The surface to be covered is mostly helical, a mix of polar and hydrophobic side chains with a short loop alongside. It belongs to a core-binding (CB) domain-containing protein from Eubacteriales, and our binder is a nanobody of 114 residues.

Target: MIKSDDMTVNKLIEQYLDLKTNLAVSTKENYTHIYEKNIKDTKLGKSKVKDIKKMDIQAFYAYLFTKRNFCRGTIQLYQNILFPAFQMAVDNDIIRKNPCNGCMKEYTRGSMSSTKYPLWILGLKN

Starting nanobody: QVQLQESGGGLVQAGGSLRLSCAASGSIADFEWVGWYRQAPGKQREFVAISVSDDPSYAGSVKGRFTISRDNAKNTVYLQMNSLEPEDTAVYYCNVLLNLKEYWGQGTQVTVSA

Modelled complex:
């Protein structure tokens, strides 16, 4: 099921949610609604898992934060979906590193005194 | 460590409106989602609405009639229910997620008479 080099992030998330037996039915249903509304039709969702880098996850979170005005807790919710899905991809040798690792540094509670927007949101280059 | 208390249920005629409230013991700004489920007699509990940072999603059967909202200053989540139908009769439950743990209220009864 998870062996394809052509696996999309959408397919990975869907398989992760289908396989997760220790989530309550309501949790799976809520995650599915969140995924369908705000991940499935995005560039991130349609991309191949093997092509996703940390910067792609950071750009997605920056989009949610700056364009959708999602609060920190909401960004954490997307991390709670994406991190274990990508960890499953690591565990199945589809990718070597989880691209979600470290992506929440800009959104932790301990950084309330520092207001930052990721600089790469809009495709800006150095 | 999150306590949820629903209120606002009751008996209403078809076509009427009710607003349900869910008061939380913690800051609702920290909740990863807030939502509503319902359970009619003899049926499984079913999804009604969820809101993630004021970005709502609804069950198809209630879309256009129900509105989820929140007031962070009052730590309260709302469900505005308009154009109620007898099929909306159920116990309505508040549902939230905090730190990967779901919390549920005790439920409030909504009864819609023909």
């Amino acid at each position: 099921m998870i062996k394809s080099d052509d696996m999309t992030v959408n397919k990975l998330i869907e398989q992760y949610l289908d396989l997760k037996t220790n989530l309550a039915v309501s949790t799976k249903e809520n995650y599915t609604h969140i995924y369908e509304k705000n991940i499935k039709d995005t560039k991130l969702g349609k991309s191949k898992v093997k092509d996703i880098k940390k910067m792609d996850i950071q750009a997605f979170y920056a989009y949610l934060f700056t364009k959708r005005n999602f609060c920190r807790g909401t960004i954490q919710l997307y991390q709670n979906i994406l991190f274990p899905a990508f960890q499953m991809a690591v565990d199945n040798d589809i990718i070597r590193k989880n691209p979600c690792n470290g992506c929440m540094k800009e959104y932790t509670r301990g950084s309330m005194s520092s207001t930052k927007y990721p600089l790469w949101i809009l495709g800006l280059k150095n | 460590q999150v306590q949820l208390q629903e209120s606002g249920g009751g008996l209403v005629q078809a076509g009427g409106s009710l607003r349900l409230s869910c008061a939380a013991s913690g800051s609702i700004a920290d909740f990863e989602w807030v939502g509503w489920y319902r359970q009619a007699p003899g049926k499984q509990r079913e999804f009604v609405a969820i809101s993630v940072s004021d970005d709502p999603s609804y069950a198809g059967s209630v879309k256009g009639r129900f509105t989820i909202s929140r007031d962070n200053a009052k730590n309260t989540v709302y469900l505005q229910m308009n154009s109620l139908e007898p099929e909306d009769t159920a116990v309505y439950y508040c549902n939230v997620l905090l730190n990967l743990k779901e919390y549920w209220g005790q439920g409030t009864q909504v009864t819609v008479s023909a």

Every structure and outcome here is computed, so each verdict reflects a prediction and no measured affinity. Numbering runs sequentially along each chain, without an antibody scheme.

At the start, Trp33 in the nanobody's CDR1 loop lies against target Thr27, Asn30, Tyr31, Ile34 and Leu77. CDR2 reaches from target Ile34 and Lys37 to the loop at Phe70, while CDR3 and the framework meet the target around Ser26 and Asn30. Each round mutates the current lead, the best nanobody so far, and is judged against it.

## Round 1

Problem: What is the predicted verdict on Trp33→Tyr + Val52→Asn + Ser53→Arg?

Solution: Strongly detrimental, so the starting design stays. In it, Trp33 and Val52 share target Ile34 and Leu77, and Ser53 hydrogen-bonds to target Thr74 and the Cys71 backbone. The variant cannot be placed reliably. A smaller ring, a polar amide and a long cation could each disturb this patch.

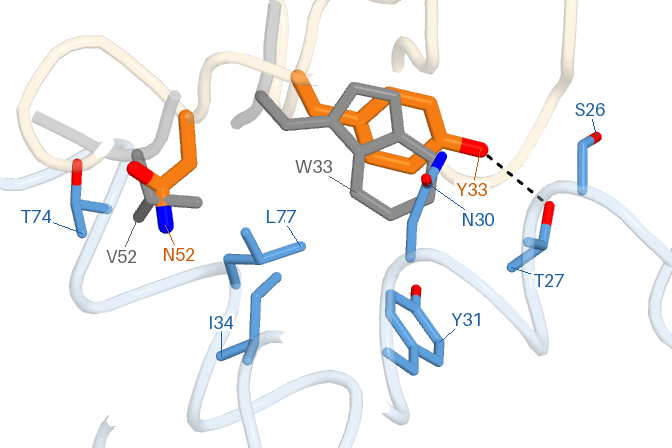
Trp33→Tyr + Val52→Asn near target Asn30, Ile34 and Leu77, with old side chains gray, new ones orange and target residues blue. Throughout, dashed lines are the polar contacts of just the one model drawn; the text goes by what most predictions agree on, which may be fewer bonds.

## Round 2

Problem: If we introduce Leu97→Tyr, should we expect the binder to improve?

Solution: No, expect a decline. Leu97 in CDR3 only grazes target Tyr31 and Leu77, yet tyrosine leaves the binding mode uncertain. Light contact may not mean there is room for a ring. Leucine stays.

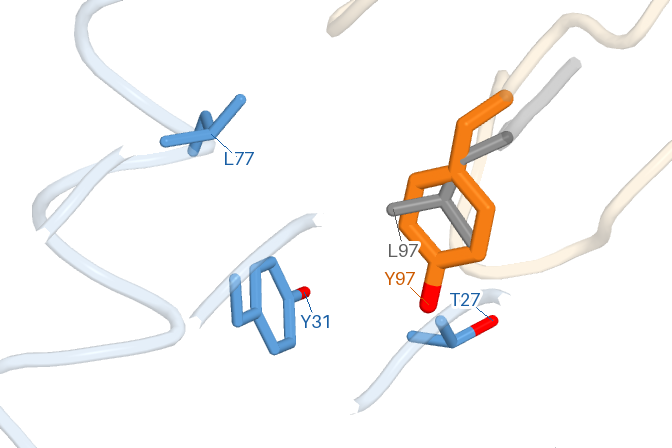
Leu97→Tyr beside target Thr27, Tyr31 and Leu77.

## Round 3

Problem: Does Glu32→Leu + Val52→Tyr + Ser53→His make this binder stickier?

Solution: No, it is predicted to be far less sticky, and we drop it. In the current lead, Glu32 and Val52 touch target Leu77, and Ser53 rests on target Phe70. No dependable complex emerges for the variant. Adjacent rings may crowd CDR2, though the CDR1 change could also contribute.

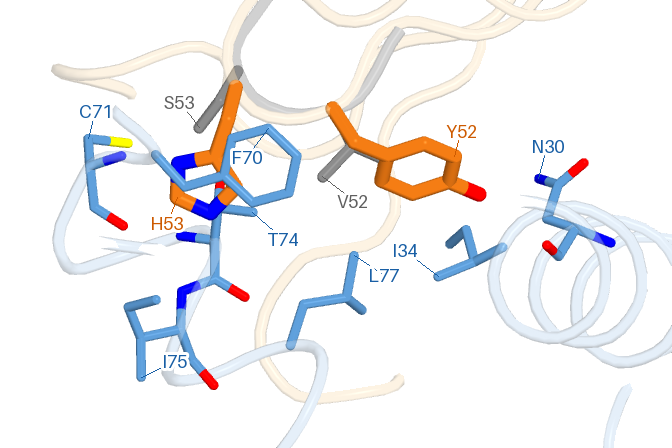
Val52→Tyr + Ser53→His, laid onto the earlier design's pose, near target Ile34, Phe70 and Thr74.

## Round 4

Problem: Does the Glu32→Arg + Leu100→Ile variant lose affinity?

Solution: Yes, much predicted affinity is lost, and neither mutation is kept. One reverses a CDR1 charge beside target Leu77; the other moves the branch point of a CDR3 side chain resting on target Asn80. With no trustworthy pose and both changed together, we cannot assign the blame.

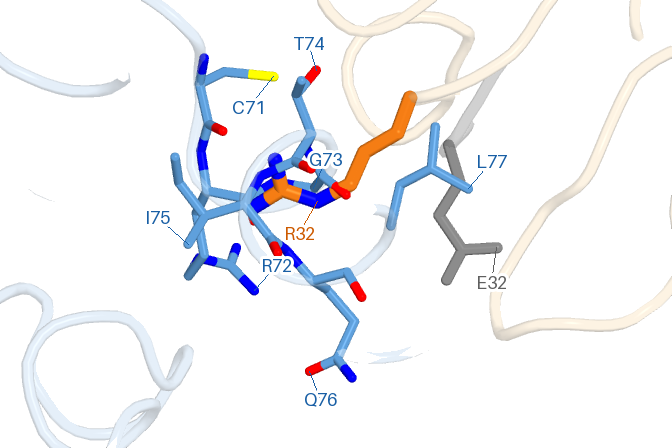
Glu32→Arg, superimposed on the earlier design's pose, near target Arg72, Gly73 and Leu77.

## Round 5

Problem: Where does Ser53→Ala + Asp55→Glu stand relative to the current lead?

Solution: Ahead in predicted binding, and both CDR2 mutations carry forward. Ala53 still touches target Phe70 but gives up serine's hydrogen bonds. Glu55 retains the salt bridge to target Arg68 while losing aspartate's contacts with target Lys37, Asn38 and Phe70. Binder Val52 also comes off target Thr74. These are all losses, so the contacts do not explain the gain.

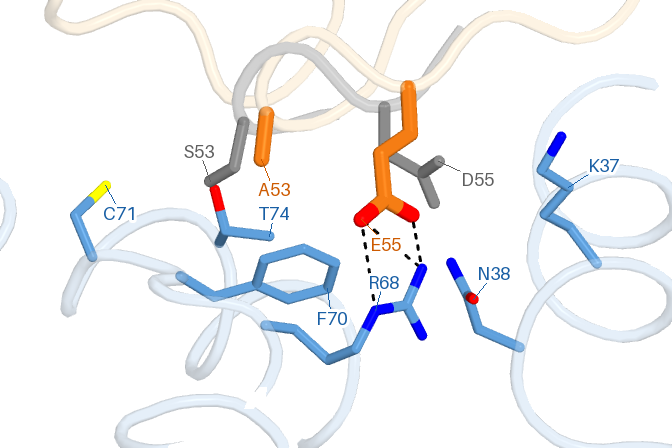
Ser53→Ala + Asp55→Glu among target Lys37, Arg68, Phe70 and Thr74.

## Round 6

Problem: What verdict do we predict for Asp30→Ser?

Solution: Neutral, so the current lead stands. Binder Asp30, salt-bridged to target Arg109 in the starting model, now merely brushes target Ser114. Serine finds no lasting partner, which suggests that little is at stake in this CDR1 exchange.

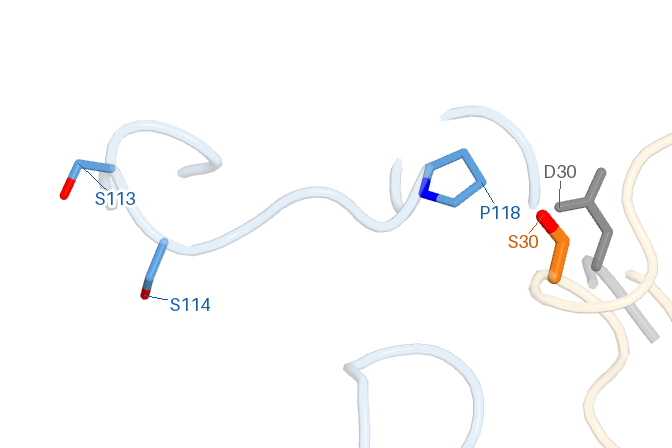
Asp30→Ser with target Ser113, Ser114 and Pro118.

## Round 7

Problem: Should we expect improvement from Asp30→Glu + Val52→Ile + Ser57→Arg?

Solution: No, expect a decline. Locally things look attractive: Glu30 forms a salt bridge with target Arg72, Ile52 adds target Asn30 to valine's partners, and Arg57 hydrogen-bonds to that asparagine and leans on target His33. Binder Ala29 and Glu32 gain hydrogen bonds too.

But the nanobody shifts, and its Trp33 loses target Tyr31 and Ile34. The new polar contacts may not repay that lost packing. We keep the current lead.

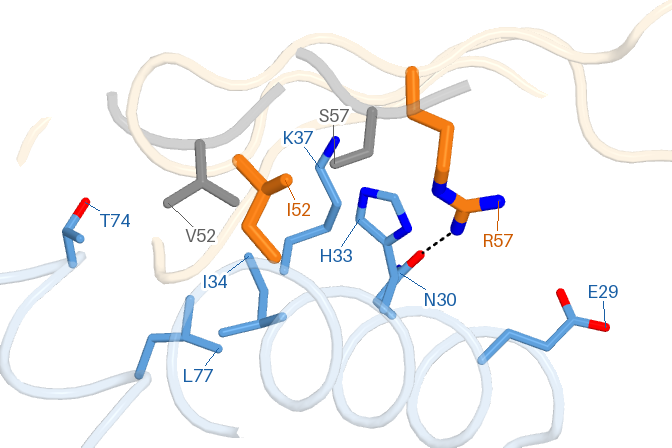
Val52→Ile + Ser57→Arg near target Asn30, His33, Ile34 and Leu77.

## Round 8

Problem: Does Asp30→His + Leu100→Ile make the nanobody stickier?

Solution: No, it is modelled as less sticky and set aside. Asp30 has little contact to lose, whereas Leu100 sits against target Asn80. The variant's placement is unresolved. Leu100→Ile has now featured in two declines, which makes it a suspect, though neither isolates it.

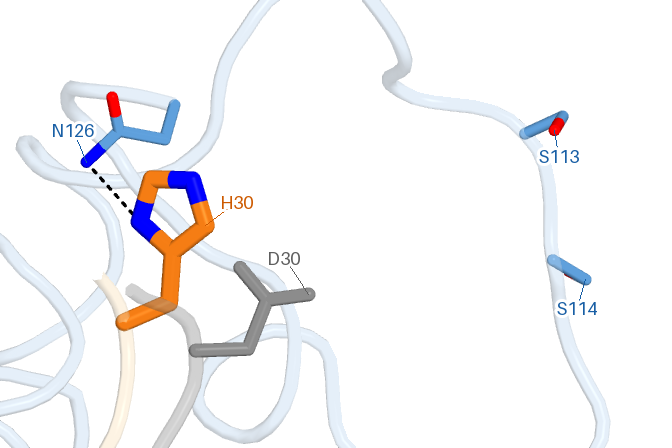
Asp30→His with target Ser113, Ser114 and Asn126.

## Round 9

Problem: Does the Ile50→Arg variant lose affinity for the target?

Solution: Yes, predicted affinity falls sharply, so isoleucine stays. Ile50 in CDR2 nestles against target Asn30 and Ile34, and arginine yields no convincing arrangement. A long, charged side chain is probably costly to bury where a compact hydrocarbon fits.

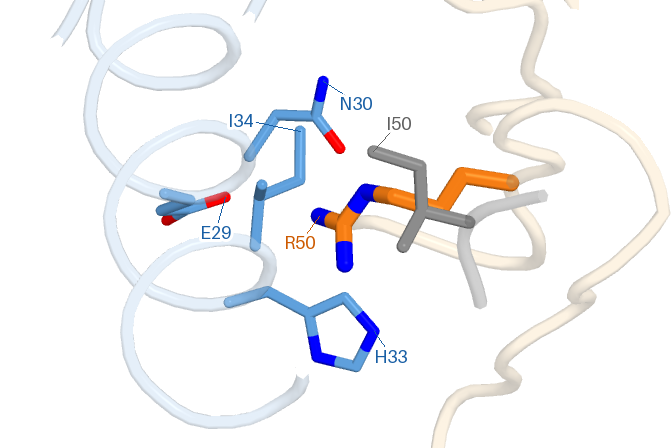
Ile50→Arg facing target Glu29, Asn30, His33 and Ile34.

## Round 10

Problem: Where would you place Ile50→Phe + Val52→Ile + Pro56→Leu against the current lead?

Solution: Far behind in predicted binding, and it is discarded. Ile50 and Val52 both press on target Ile34, while the Pro56 backbone hydrogen-bonds to target Lys37. The variant has no reliable pose. Extra bulk around Ile34 is one plausible cause, and a loop loosened by losing proline is another.

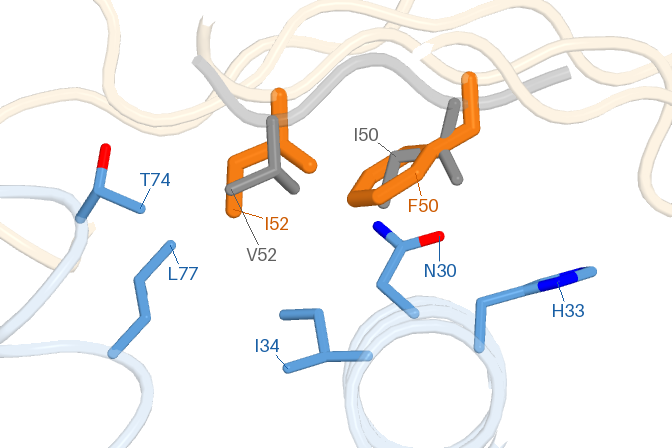
Ile50→Phe + Val52→Ile near target Asn30, His33, Ile34 and Leu77.

## Round 11

Problem: And the computed verdict on Glu32→Leu + Trp33→His?

Solution: Heavily detrimental, and neither is adopted. Glu32 now lies against target Gly73, while Trp33 spans the patch from target Thr27 to Leu77. Histidine, smaller and more polar, probably cannot cover that area, but the variant's docking is uncertain and leucine may share the blame.

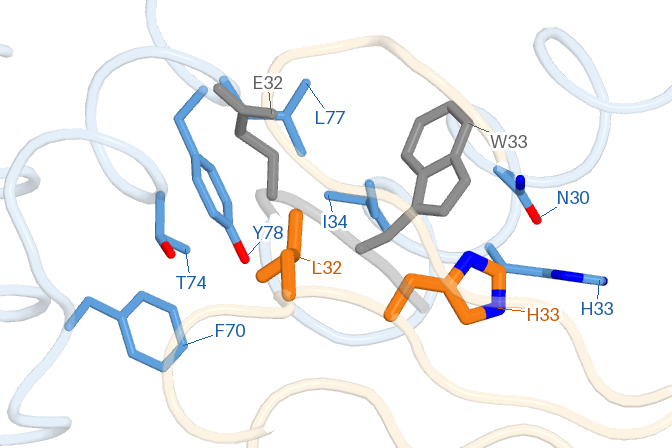
Glu32→Leu + Trp33→His near target Asn30, Ile34, Thr74 and Leu77.

## Round 12

Problem: If we introduce Trp33→Asn alone, should the binder improve?

Solution: No, expect a steep decline. A small amide replaces the broad ring that covers target Tyr31, Ile34 and Leu77, and no settled complex is predicted. This time the position is isolated, and the result agrees with the tyrosine and histidine variants: the large aromatic face seems to matter. Trp33 stays.

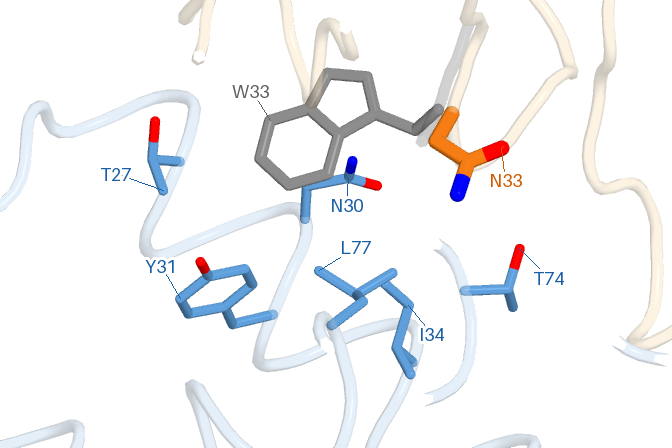
Trp33→Asn among target Thr27, Asn30, Tyr31, Ile34 and Leu77.

## Round 13

Problem: Does Asp30→His + Glu55→Trp + Pro56→Tyr give a stickier binder?

Solution: Yes, it is predicted to be stickier and becomes the current lead. Trp55 trades the salt bridge to target Arg68 for packing against target Ile34, Lys37 and Asn38, with hydrogen bonds to target Asn38 and Tyr78. Binder Asp54 takes over the salt bridge, and binder Ser57 gains a hydrogen bond to target His33.

Tyr56 only skims target Lys37, where proline had a backbone hydrogen bond, and His30 has no steady partner. Tryptophan, offering both a broad surface and a hydrogen-bond donor, is a plausible contributor, but all three mutations arrive together.

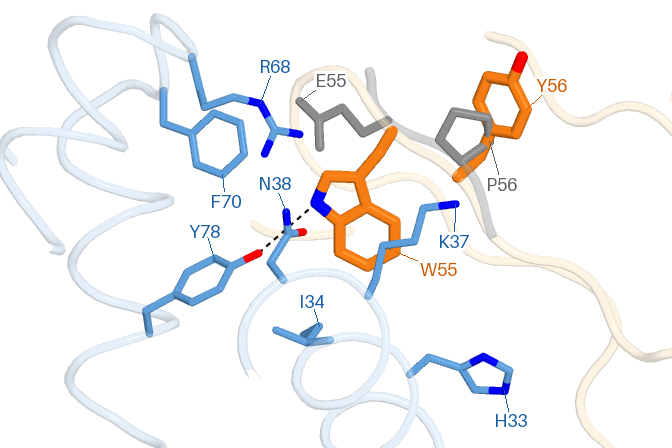
Glu55→Trp + Pro56→Tyr near target Ile34, Lys37, Asn38, Arg68 and Tyr78.

## Round 14

Problem: Does Val52→Met + Ala53→Tyr cost the binder affinity?

Solution: Yes, the predicted loss is large, and we keep neither. Val52 touches target Ile34, and Ala53 touches target Phe70. Enlarging both leaves no credible pose. As in round 3, this stretch of CDR2 may be overfilled.

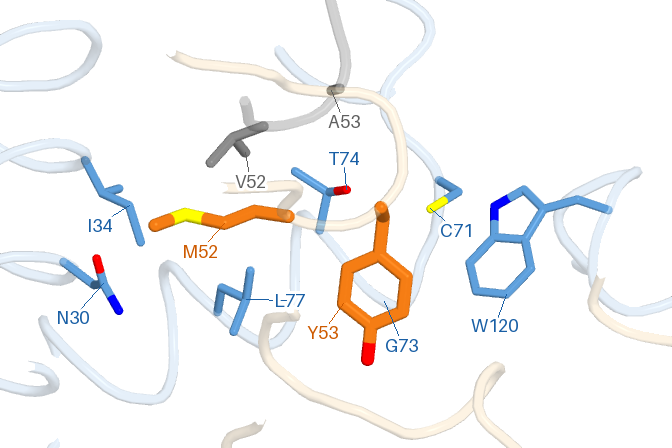
Val52→Met + Ala53→Tyr near target Ile34, Cys71, Thr74 and Leu77.

## Round 15

Problem: Can you tell me where Trp55→Asp + Tyr56→Pro stands relative to the current lead?

Solution: Behind it in predicted binding, so Trp55 and Tyr56 remain. Restoring the starting residues gives Asp55 salt bridges to target Lys37 and Arg68, and Pro56 its backbone hydrogen bond to Lys37. However, the broad tryptophan packing disappears, along with the Asp54 salt bridge and Ser57 hydrogen bond from the binder.

Since binder His30 is unchanged, this supports the aromatic pair as a pair. Salt bridges compete with water and may be worth less here than covered surface.

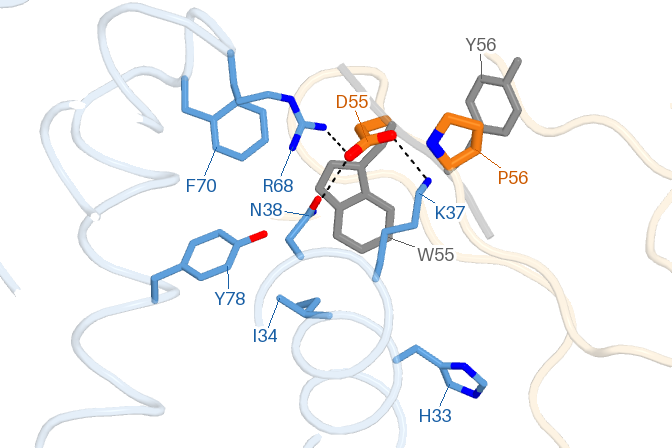
Trp55→Asp + Tyr56→Pro beside target Ile34, Lys37, Asn38 and Arg68.

## Round 16

Problem: What is the predicted verdict on Ala53→Glu?

Solution: Beneficial, and it joins the current lead. Glu53 keeps alanine's contact with target Phe70, adds packing against target Thr74, and hydrogen-bonds to Thr74 and the target Cys71 backbone. Its slim stem and polar tip apparently suit this loop, recovering the partners that serine had.

Elsewhere, binder Ile50 gains target His33, and binder Leu97 and Leu100 settle against target Leu77. In exchange, Leu100 leaves target Asn80 and Trp55 loses its hydrogen bond to target Tyr78.

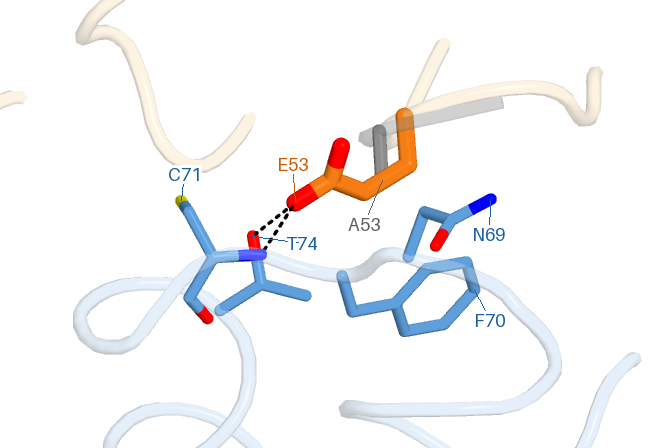
Ala53→Glu beside target Asn69, Phe70, Cys71 and Thr74.

## Round 17

Problem: With Val52→Ala + Glu53→Ile + Ser57→Trp, should we expect improvement?

Solution: No, expect a severe decline, leaving the current lead in place. Isoleucine cannot make the side-chain hydrogen bonds of Glu53, tryptophan may be too large where Ser57 meets target His33, and alanine shortens a valine only lightly touching target Ile34 and Thr74. The modelled complex is too uncertain to choose among these explanations.

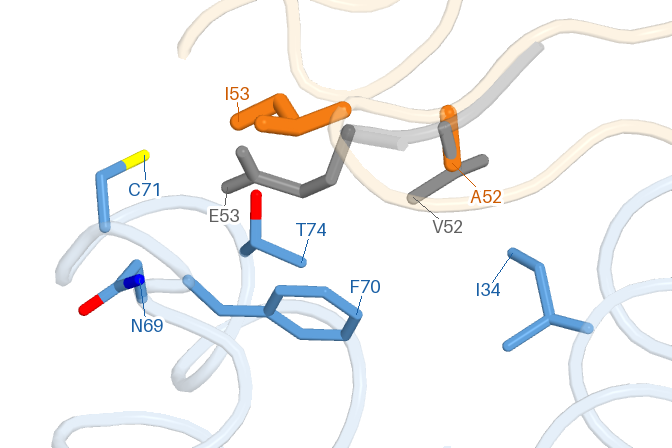
Val52→Ala + Glu53→Ile, overlaid on the earlier design's pose, near target Ile34, Phe70, Cys71 and Thr74.

## Round 18

Problem: Does the Leu97→Ile variant lose affinity?

Solution: Yes, a great deal of predicted affinity is lost, so leucine stays. Leu97 rests against target Leu77, which isoleucine scarcely reaches. Branching nearer the backbone may spoil the fit or alter CDR3, though this small contact change hardly explains so large a drop. Taken with the tyrosine result, it suggests that shape matters here.

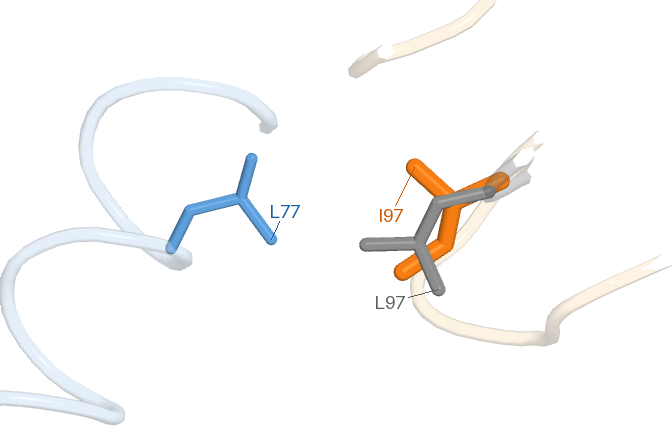
Leu97→Ile next to target Leu77.

## What the target favors

The best design comes from round 16. It carries Asp30→His + Ser53→Glu + Asp55→Trp + Pro56→Tyr relative to the start, ranks far above that start, and has a confidently predicted interface.

Final nanobody: QVQLQESGGGLVQAGGSLRLSCAASGSIAHFEWVGWYRQAPGKQREFVAISVEDWYSYAGSVKGRFTISRDNAKNTVYLQMNSLEPEDTAVYYCNVLLNLKEYWGQGTQVTVSA

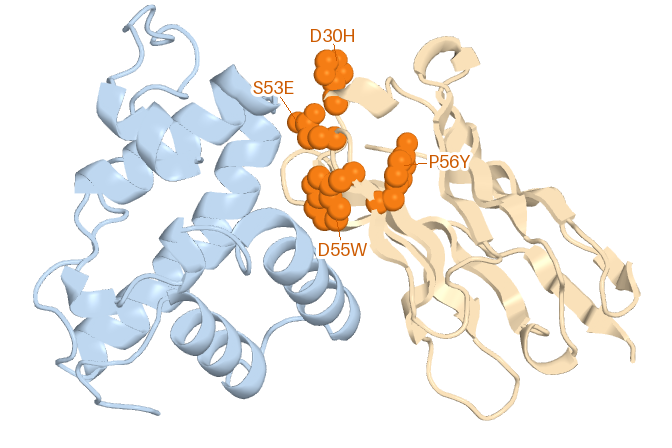
The whole final complex, with the target pale blue, the binder pale orange and side chains that differ from the start as orange spheres.

The predictions favor close packing over target Ile34 and Leu77 and their neighbors. On the binder, that means a broad tryptophan at 33, a compact hydrophobic isoleucine at 50 and leucine at 97, each supported by single mutations. Val52 and Leu100 also seem worth keeping, although that evidence comes only from combinations.

In CDR2, they favor glutamate at 53, hydrogen-bonding to target Cys71 and Thr74, and the aromatic pair at 55 and 56. In the final model Trp55 covers target Ile34, Lys37 and Asn38, and the Tyr56 backbone bonds to Lys37. Binder Asp54 pairs with target Arg68, and binder Ser57 with target His33. The nanobody's Tyr37, Phe47, Asn95, Glu102 and Trp104 hold the target helix from Ser26 to His33, though no round tests them, while its position 30 ends with no steady contact.

The predictions argue against shrinking binder Trp33, putting arginine at 50, enlarging 52 and 53 together, or assuming that isoleucine can stand in for leucine. They also counsel against adding polar contacts at the expense of the central aromatic packing.